Shaping a nanobody against carboxymuconolactone decarboxylase

The target is a carboxymuconolactone decarboxylase from Desulfovibrionaceae, or possibly one domain of it. The binding site is largely helical, with contributions from adjoining loops. The binder is a 114-residue nanobody, numbered sequentially rather than by an antibody scheme.

Target sequence: MFLLDTQTRETAQGTVAEIFNAIPAQIDIPVPLQLMSASPGLMERQMQTIGYFRGHDRLSPALLASIRYVVSERIGYAPCSIFNAALLRAQGMSEAEIASLSCKPSETPLDETEAALLAFVTKSMEAPESVTRADIDALIEMGWRQSDILDAATQASNMMAAAHLNRVFVRP

Starting nanobody: QVQLVESGGGLVQAGGSLRLSCAASGSISSFYKVGWYRQAPGKQRELVAAISIFGFIEYADSVKGRFTLSRDNAKNTVYLQMNSLKPEDTAVYYCNVYRRGQYWGQGTQVTVSS

Modelled complex:
Amino acid sequence: MFLLDTQTRETAQGTVAEIFNAIPAQIDIPVPLQLMSASPGLMERQMQTIGYFRGHDRLSPALLASIRYVVSERIGYAPCSIFNAALLRAQGMSEAEIASLSCKPSETPLDETEAALLAFVTKSMEAPESVTRADIDALIEMGWRQSDILDAATQASNMMAAAHLNRVFVRP
Amino acid sequence: QVQLVESGGGLVQAGGSLRLSCAASGSISSFYKVGWYRQAPGKQRELVAAISIFGFIEYADSVKGRFTLSRDNAKNTVYLQMNSLKPEDTAVYYCNVYRRGQYWGQGTQVTVSS
């Protein structure tokens, strides 16, 4: 239940309807996206950020969805876990591969450099003050740019912000 | 103000393959959906395949398993690989992008002979 007036697939108009139609009909609108329909102007601007990541030339869709999935699992934000798992299945990951992202990195389909970046993002959300220059230098040595590192870590920060807004405006 | 240029159409024998390309003047990653529609003579335009900004890909039932949609963000190009073509696939194929309305290419003819 939303404490704000949100839109649904049935009631949505204009840009909100266009955004909702970008999600297959058999997949529920993620709670954070439905919440944003209460502010269509902000929602539109957040879609520009989503488009930036969709067009990312270094962070693959599978890696980005894996990061979001692991972060949402670690913070207990089920709506985002469900949505990102659906994206990972669409990318061809099995249920076992998806489950392994959080705790069995050797069983993931991510390559070594991608797995290292995922591990860094996990550290950055769970123990941000423990991040050192050495952590950054190790990722750069693997070929990541500093913008890739910030972009990947931003996935965690955005997820935590979405979970907070869920606690403010969404009731069981 | 979005320009779309389709290419790759033509005449092909049944069972053959074609690859359609659609080059966009803007970033394809910013559109909510990008994809292909087709229109056969006397019929309504129908969805063939589309990819969403979230990464989901949709196919018409009639083309599943035979057609593959892909994109190259660096070239702002979306591709439709059409395999195992049938005479009923004969149509004008239109590139379509969707954000604050729809934008259409001029179309490319695909003709599949028996």

All structures and changes in binding here are computed, not measured. Each trial mutates the reference, the best design so far, and its mutations are dropped unless it becomes the new reference. Mutated residues always belong to the binder.

1. Ser30 in CDR1 grazes target Gly51. What does S30N do? Result: Predicted affinity is higher, and this becomes the reference. Asn30 lightly touches target Gln48, Gly51 and Tyr52, while binder Tyr98 gains a hydrogen bond to target Asn21. The longer polar side chain may suit this edge, though such light contacts explain little.

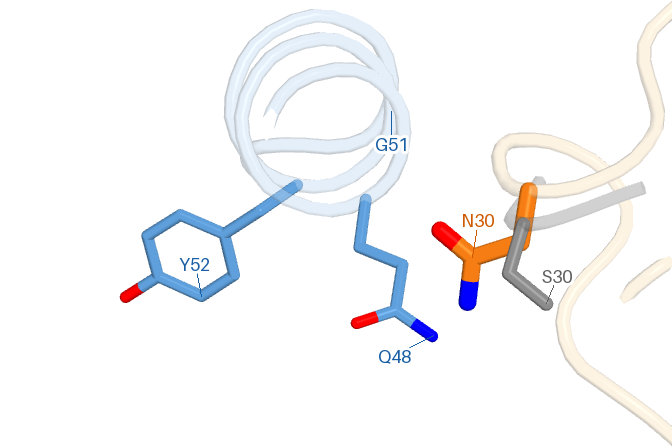
S30N beside target Gln48, Gly51 and Tyr52, with the old side chain gray, the new one orange and target residues blue. These views use one predicted model apiece and draw its polar contacts as dashes; a bond that most other predictions lack is treated as absent in the text.

2. In CDR2, Gly55 brushes target Arg54, Met93 and Leu101, and Tyr59 rests on target Gly92. How do G55Y and Y59I fare? Result: Predicted binding is about the same. Tyr55 hydrogen-bonds to target Arg54 and packs against target Ser100, but Ile59 makes no steady contact, and binder Lys33 and Ser52 lose their backbone bonds to the target. Gains and losses may cancel.

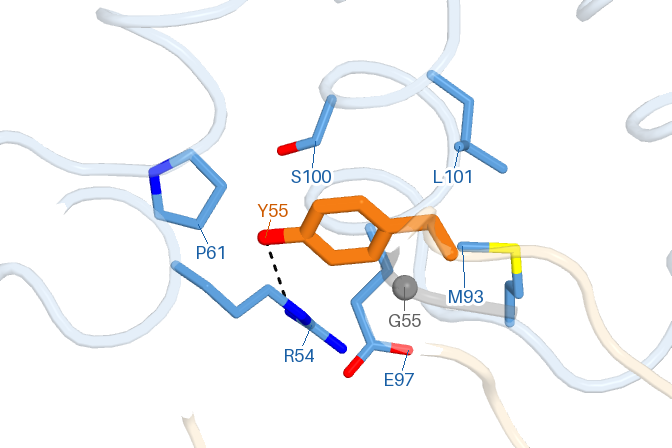
G55Y with target Arg54, Met93, Glu97, Ser100 and Leu101.

3. Tyr32 in CDR1 lies against target Glu18, Ile19 and Met47, and Glu58 in CDR2 against target Pro24. What follows from Y32R with E58D? Result: The pair is expected to reduce affinity sharply. No reliable complex emerges. Arginine may be a poor substitute for a ring on this partly nonpolar patch, though the shorter Asp58 could contribute.

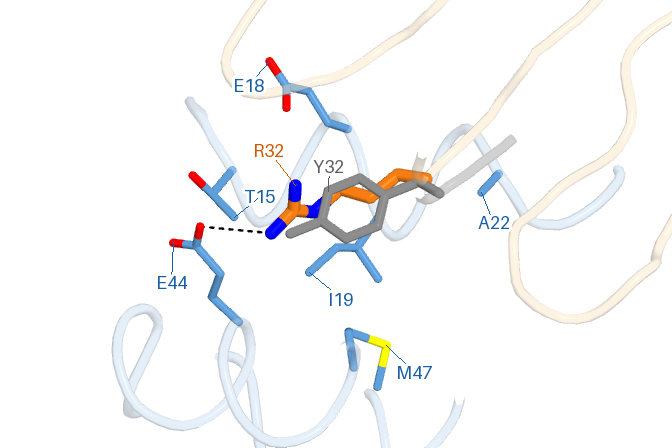
Y32R among target Thr15, Glu18, Ile19, Ala22, Glu44 and Met47.

4. Lys33 in CDR1 and Ser52 in CDR2 hydrogen-bond to the backbone of target Asn21 and Ala22, respectively. What about K33T with S52I? Result: Predicted binding is far weaker. The binder's placement becomes uncertain. Threonine is probably too short to replace lysine, and isoleucine has no hydroxyl, so either could matter.

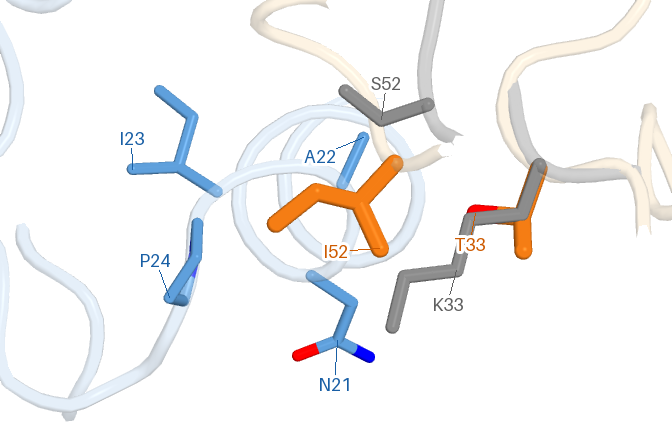
S52I and K33T, superposed on the reference pose, near target Asn21, Ala22, Ile23 and Pro24.

5. Ser52 bonds to target Ala22, while Gly55 skims target Arg54, Met93 and Leu101. How does S52R with G55A compare? Result: Predicted affinity is much lower. No binding mode is trustworthy. A long, charged arginine may fit badly against this backbone, but its effect cannot be separated from alanine's.

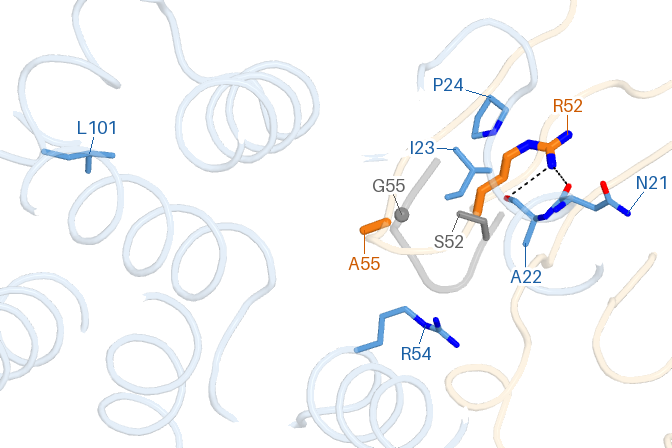
S52R and G55A with target Asn21, Ala22, Ile23, Pro24, Arg54 and Leu101.

6. In CDR2, Phe56 nestles among target Ile23, Pro24, Ile27, Phe83, Leu88 and Leu101, and Ile57 meets target Glu97. What do F56G and I57T bring? Result: Predicted binding weakens greatly. Gly56 only grazes target Met93, Glu97 and Ser100. Thr57 hydrogen-bonds to Glu97, which probably cannot repay the loss of a ring from a hydrophobic pocket.

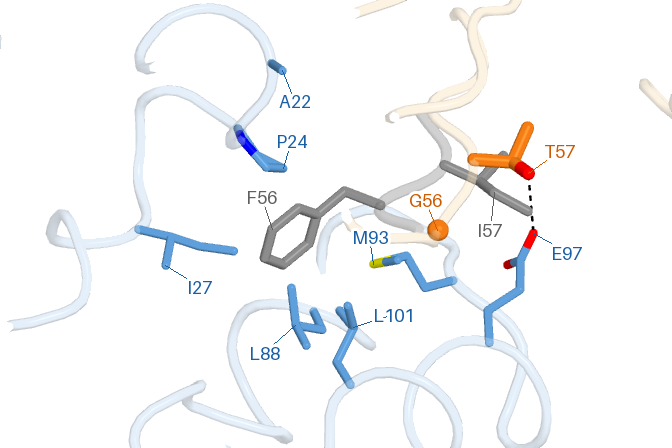
F56G and I57T with target Pro24, Ile27, Leu88, Met93, Glu97 and Leu101.

7. Ser29 in CDR1 hydrogen-bonds to the backbone of target Gly51 and touches target Arg54; Ile57 contacts target Glu97. What is the effect of S29Y with I57T? Result: These mutations are expected to reduce affinity. Tyr29 lies over target Gly51, Arg54 and Gly55 without the bond, and Thr57 has no lasting contact. Added bulk may not make up for serine's hydrogen bond, though neither mutation is isolated.

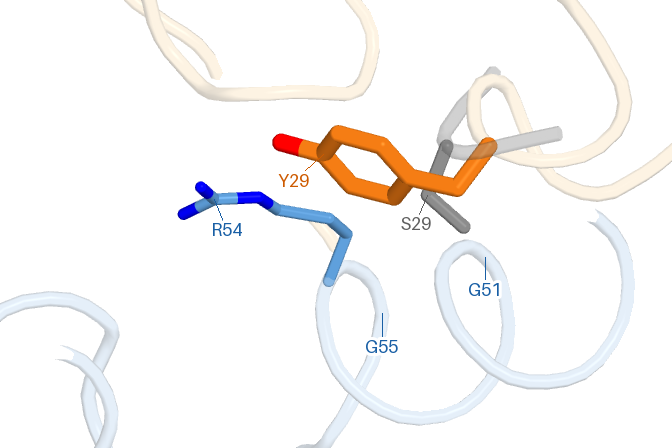
S29Y against target Gly51, Arg54 and Gly55.

8. Arg100 in CDR3 forms a salt bridge with target Glu44 and bonds through its backbone to target Glu18. What happens with R100S? Result: Predicted affinity is essentially unchanged. Ser100 keeps the backbone bond and loses the salt bridge, suggesting that this charge pair adds little.

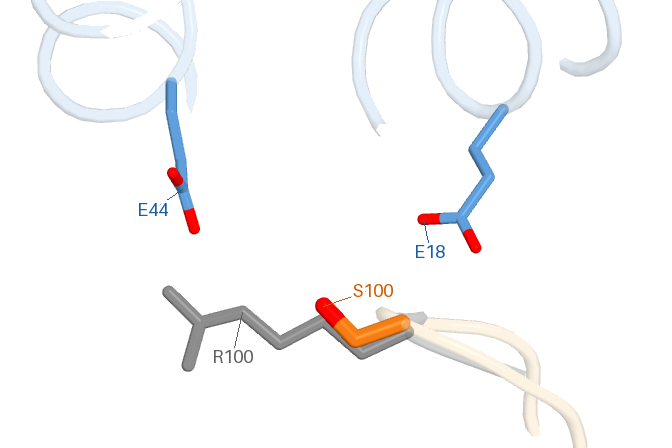
R100S with target Glu18 and Glu44.

9. Tyr59 sits on target Gly92, and Arg99 in CDR3 brushes target Glu18, Glu44 and Gln48. Where do Y59T and R99P lead? Result: Predicted binding is weaker. Thr59 loses steady contact. Pro99 packs against Glu18, but the backbone bonds from binder residues 100 and 101 to that glutamate disappear. Proline's rigidity may reshape the loop, although Y59T could share the cost.

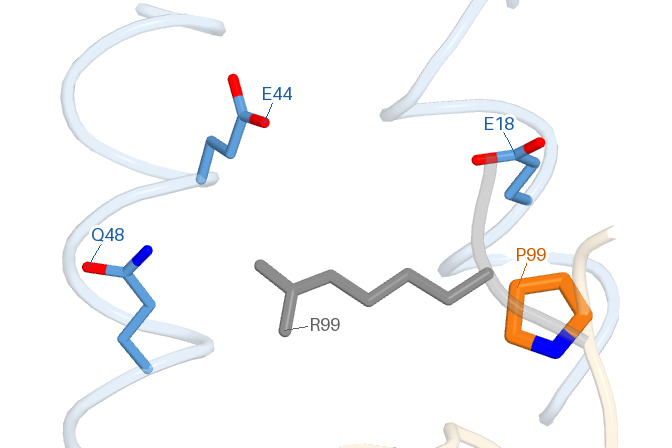
R99P near target Glu18, Glu44 and Gln48.

10. Ile53 in CDR2 packs against target Met47, Ile50 and Gly51. What does I53F change? Result: Predicted affinity is lower. Phe53 touches the same residues, but binder Tyr32 loses target Met47 and binder Lys33 loses its bond to target Asn21. The larger ring may nudge its neighbors out of place.

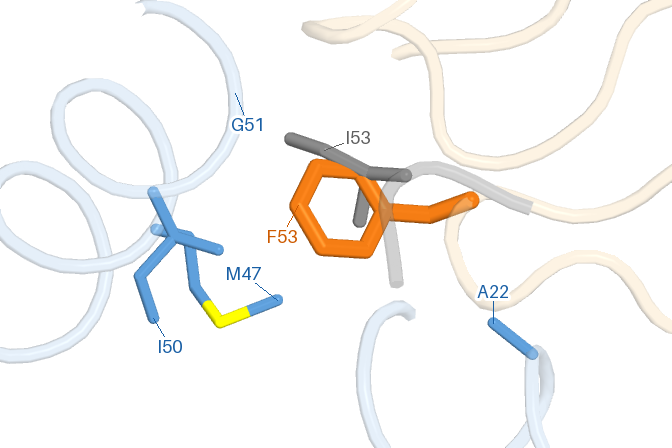
I53F among target Ala22, Met47, Ile50 and Gly51.

11. Ser52 bonds to target Ala22, and Arg99 lies just within reach of target Glu18, Glu44 and Gln48. How do S52D and R99E perform? Result: A large drop in affinity is predicted. The complex cannot be modelled with confidence. Aspartate normally cannot donate a hydrogen bond to a backbone carbonyl, and Glu99 may repel the target's glutamates.

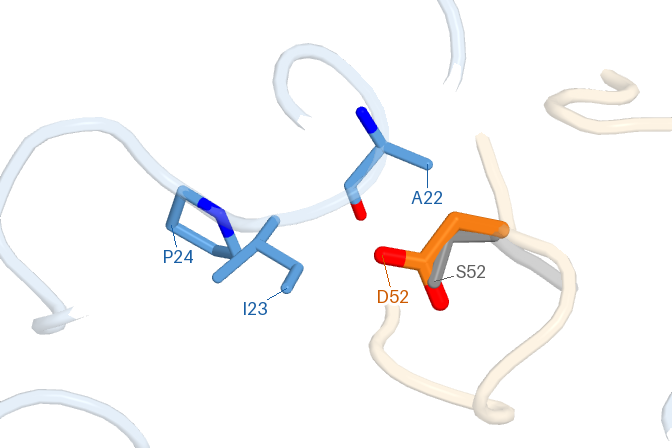
S52D, superposed on the reference pose, beside target Ala22, Ile23 and Pro24.

12. Tyr32 covers target Glu18, Ile19 and Met47, while Gly55 barely reaches target Arg54, Met93 and Leu101. What comes of Y32Q with G55L? Result: Predicted binding is much weaker. The binder finds no dependable position. Losing the ring at 32 is a plausible cause, shared with trial 3. Leu55 may contribute, although a larger tyrosine fits there in trial 2.

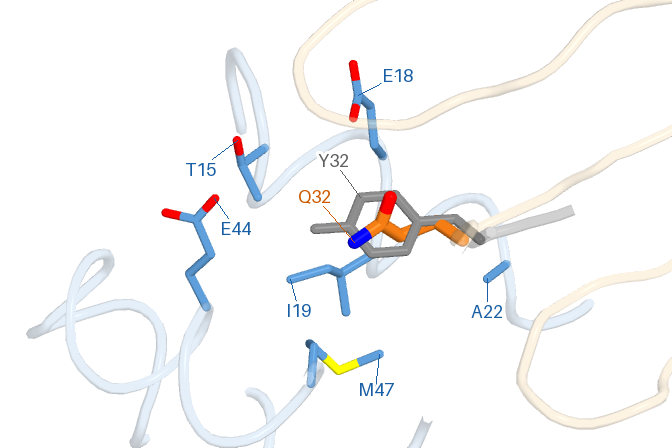
Y32Q with target Thr15, Glu18, Ile19, Ala22, Glu44 and Met47.

13. Phe56 occupies the target pocket lined by Ile27, Phe83 and Leu88, and Glu58 touches target Pro24. What about F56V with E58H? Result: This combination is expected to reduce affinity severely. Its pose is unreliable. Valine is hydrophobic but probably too small for the pocket, consistent with trial 6; histidine's share is unknown.

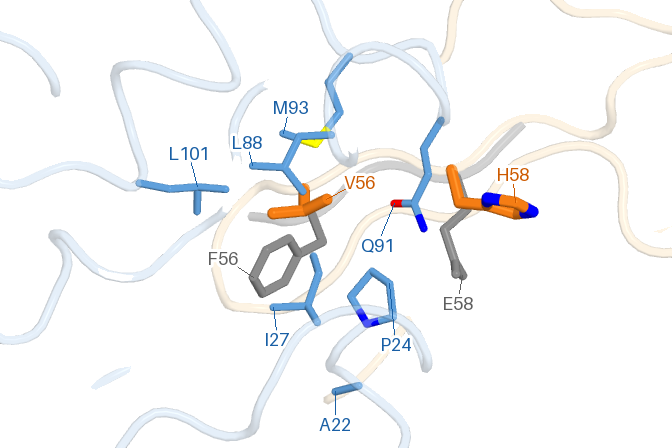
F56V and E58H, superposed on the reference pose, with target Pro24, Ile27, Leu88, Gln91, Met93 and Leu101.

14. Ser52 bonds to target Ala22, and Tyr59 contacts target Gly92. How does S52E with Y59F turn out? Result: Predicted affinity is far lower. No convincing arrangement appears. Since Y59F removes only a hydroxyl, a negative charge against the target backbone seems the likelier cause.

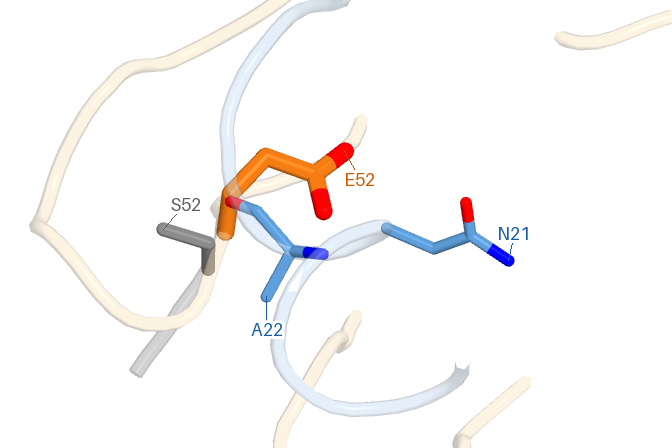
S52E, superposed on the reference pose, next to target Asn21 and Ala22.

15. Ser52 is hydrogen-bonded to target Ala22, and Gly55 grazes target Arg54, Met93 and Leu101. What do S52I and G55V do together? Result: Predicted binding weakens drastically. The docking is again uncertain. Isoleucine at 52, shared with trial 4, is suspect, but branched valine might also strain the loop.

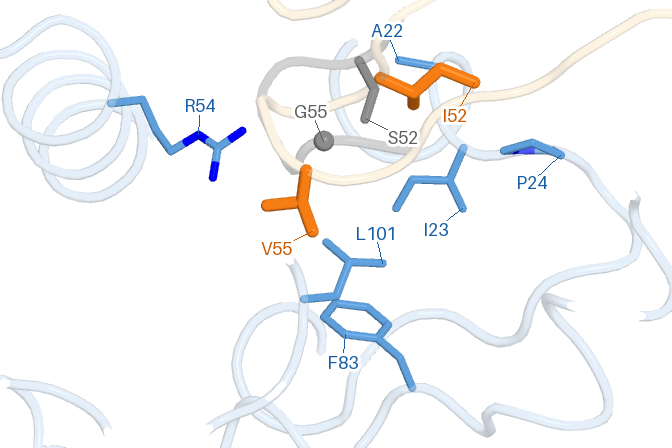
G55V and S52I with target Ala22, Ile23, Pro24, Arg54, Phe83 and Leu101.

16. In CDR3, Tyr98 packs against target Glu18 and bonds to target Asn21, while Arg100 engages target Glu18 and Glu44. What follows from Y98V with R100K? Result: The pair is expected to enhance affinity and becomes the reference. Val98 retains only the Glu18 contact, and Lys100 keeps both backbone bond and salt bridge. Binder Tyr32 now reaches target Thr15, and binder Phe54 meets target Phe83. Smaller side chains may let the loops settle, but neither mutation alone can be credited.

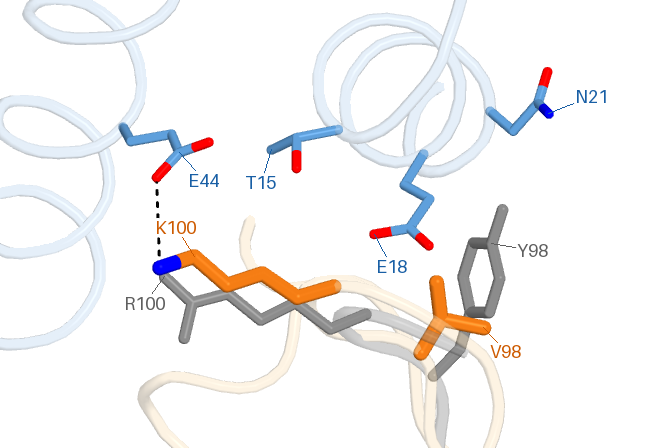
R100K and Y98V with target Thr15, Glu18, Asn21 and Glu44.

17. Phe31 in CDR1 has no steady target contact, and Arg99 brushes target Glu18 and Gln48. How do F31Y and R99Y fare? Result: Predicted binding is stronger, making this the reference. Both tyrosines engage the target as little as their predecessors. Binder Phe56 regains target Leu88 and Leu101, while other packing is lost, so the contacts do not clearly explain the gain.

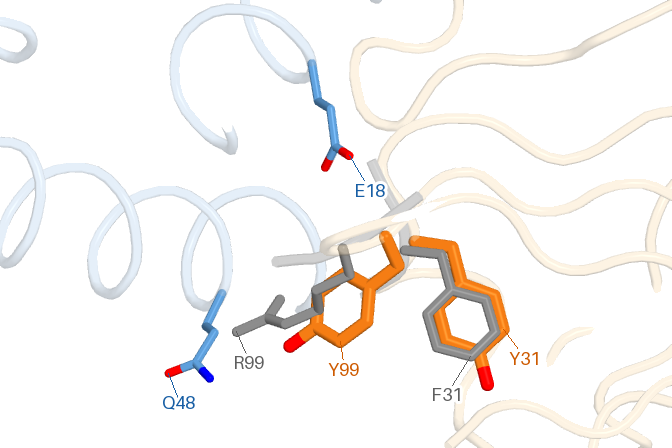
R99Y and F31Y with target Glu18 and Gln48.

18. Ser52 bonds to target Ala22, and Ile57 rests on target Glu97. What is the effect of S52Y with I57T? Result: Predicted affinity stays roughly level. Tyr52 packs against Ala22 without the hydrogen bond, and Thr57 loses contact. A flat, uncharged ring may compensate through packing, so neither small size nor that bond appears essential at 52.

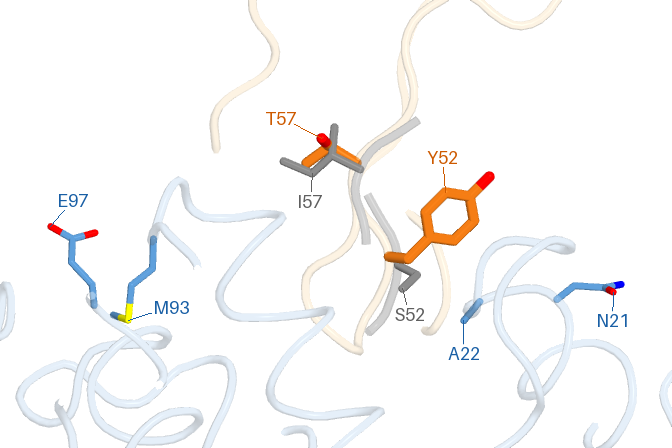
S52Y and I57T with target Asn21, Ala22, Met93 and Glu97.

The best design comes from trial 17 and carries S30N, F31Y, Y98V, R99Y and R100K. Its interface is confidently modelled, and its predicted affinity is far higher than the starting nanobody's.

Final nanobody: QVQLVESGGGLVQAGGSLRLSCAASGSISNYYKVGWYRQAPGKQRELVAAISIFGFIEYADSVKGRFTLSRDNAKNTVYLQMNSLKPEDTAVYYCNVVYKGQYWGQGTQVTVSS

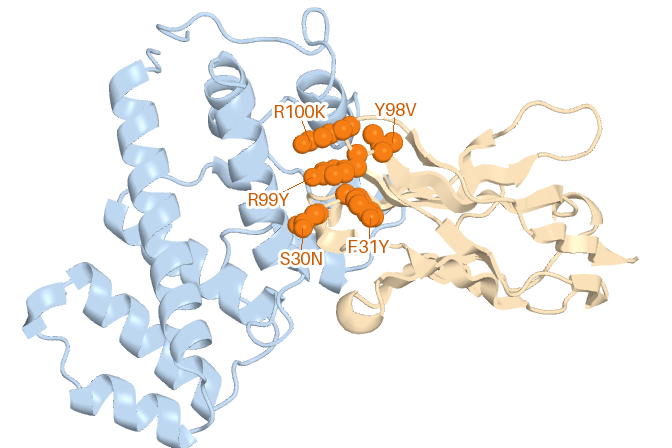
The whole final complex, with the target pale blue, the binder pale orange and side chains that differ from the start as orange spheres.

For this target, the predictions favor a hydrophobic core on the binder: Tyr32 over target Ile19 and Met47, isoleucine rather than phenylalanine at 53, and Phe56 in the pocket around target Ile27 and Phe83. Binder Phe54, never mutated, also packs extensively against target Ile19, Ile23, Leu33, Met47 and Ile50. Around this core, they favor keeping Ser29, Lys33 and Ser52 bonded to the target backbone, with tyrosine a tolerated alternative at 52, and Asn30 at the edge. In CDR3, they favor Val98, Tyr99 and Lys100, with the backbone bonds to target Glu18 apparently mattering more than the salt bridge to target Glu44.

The predictions argue against losing the rings at binder positions 32 and 56, placing charged residues or isoleucine at 52, and introducing proline at 99, though each of these warnings rests on paired mutations.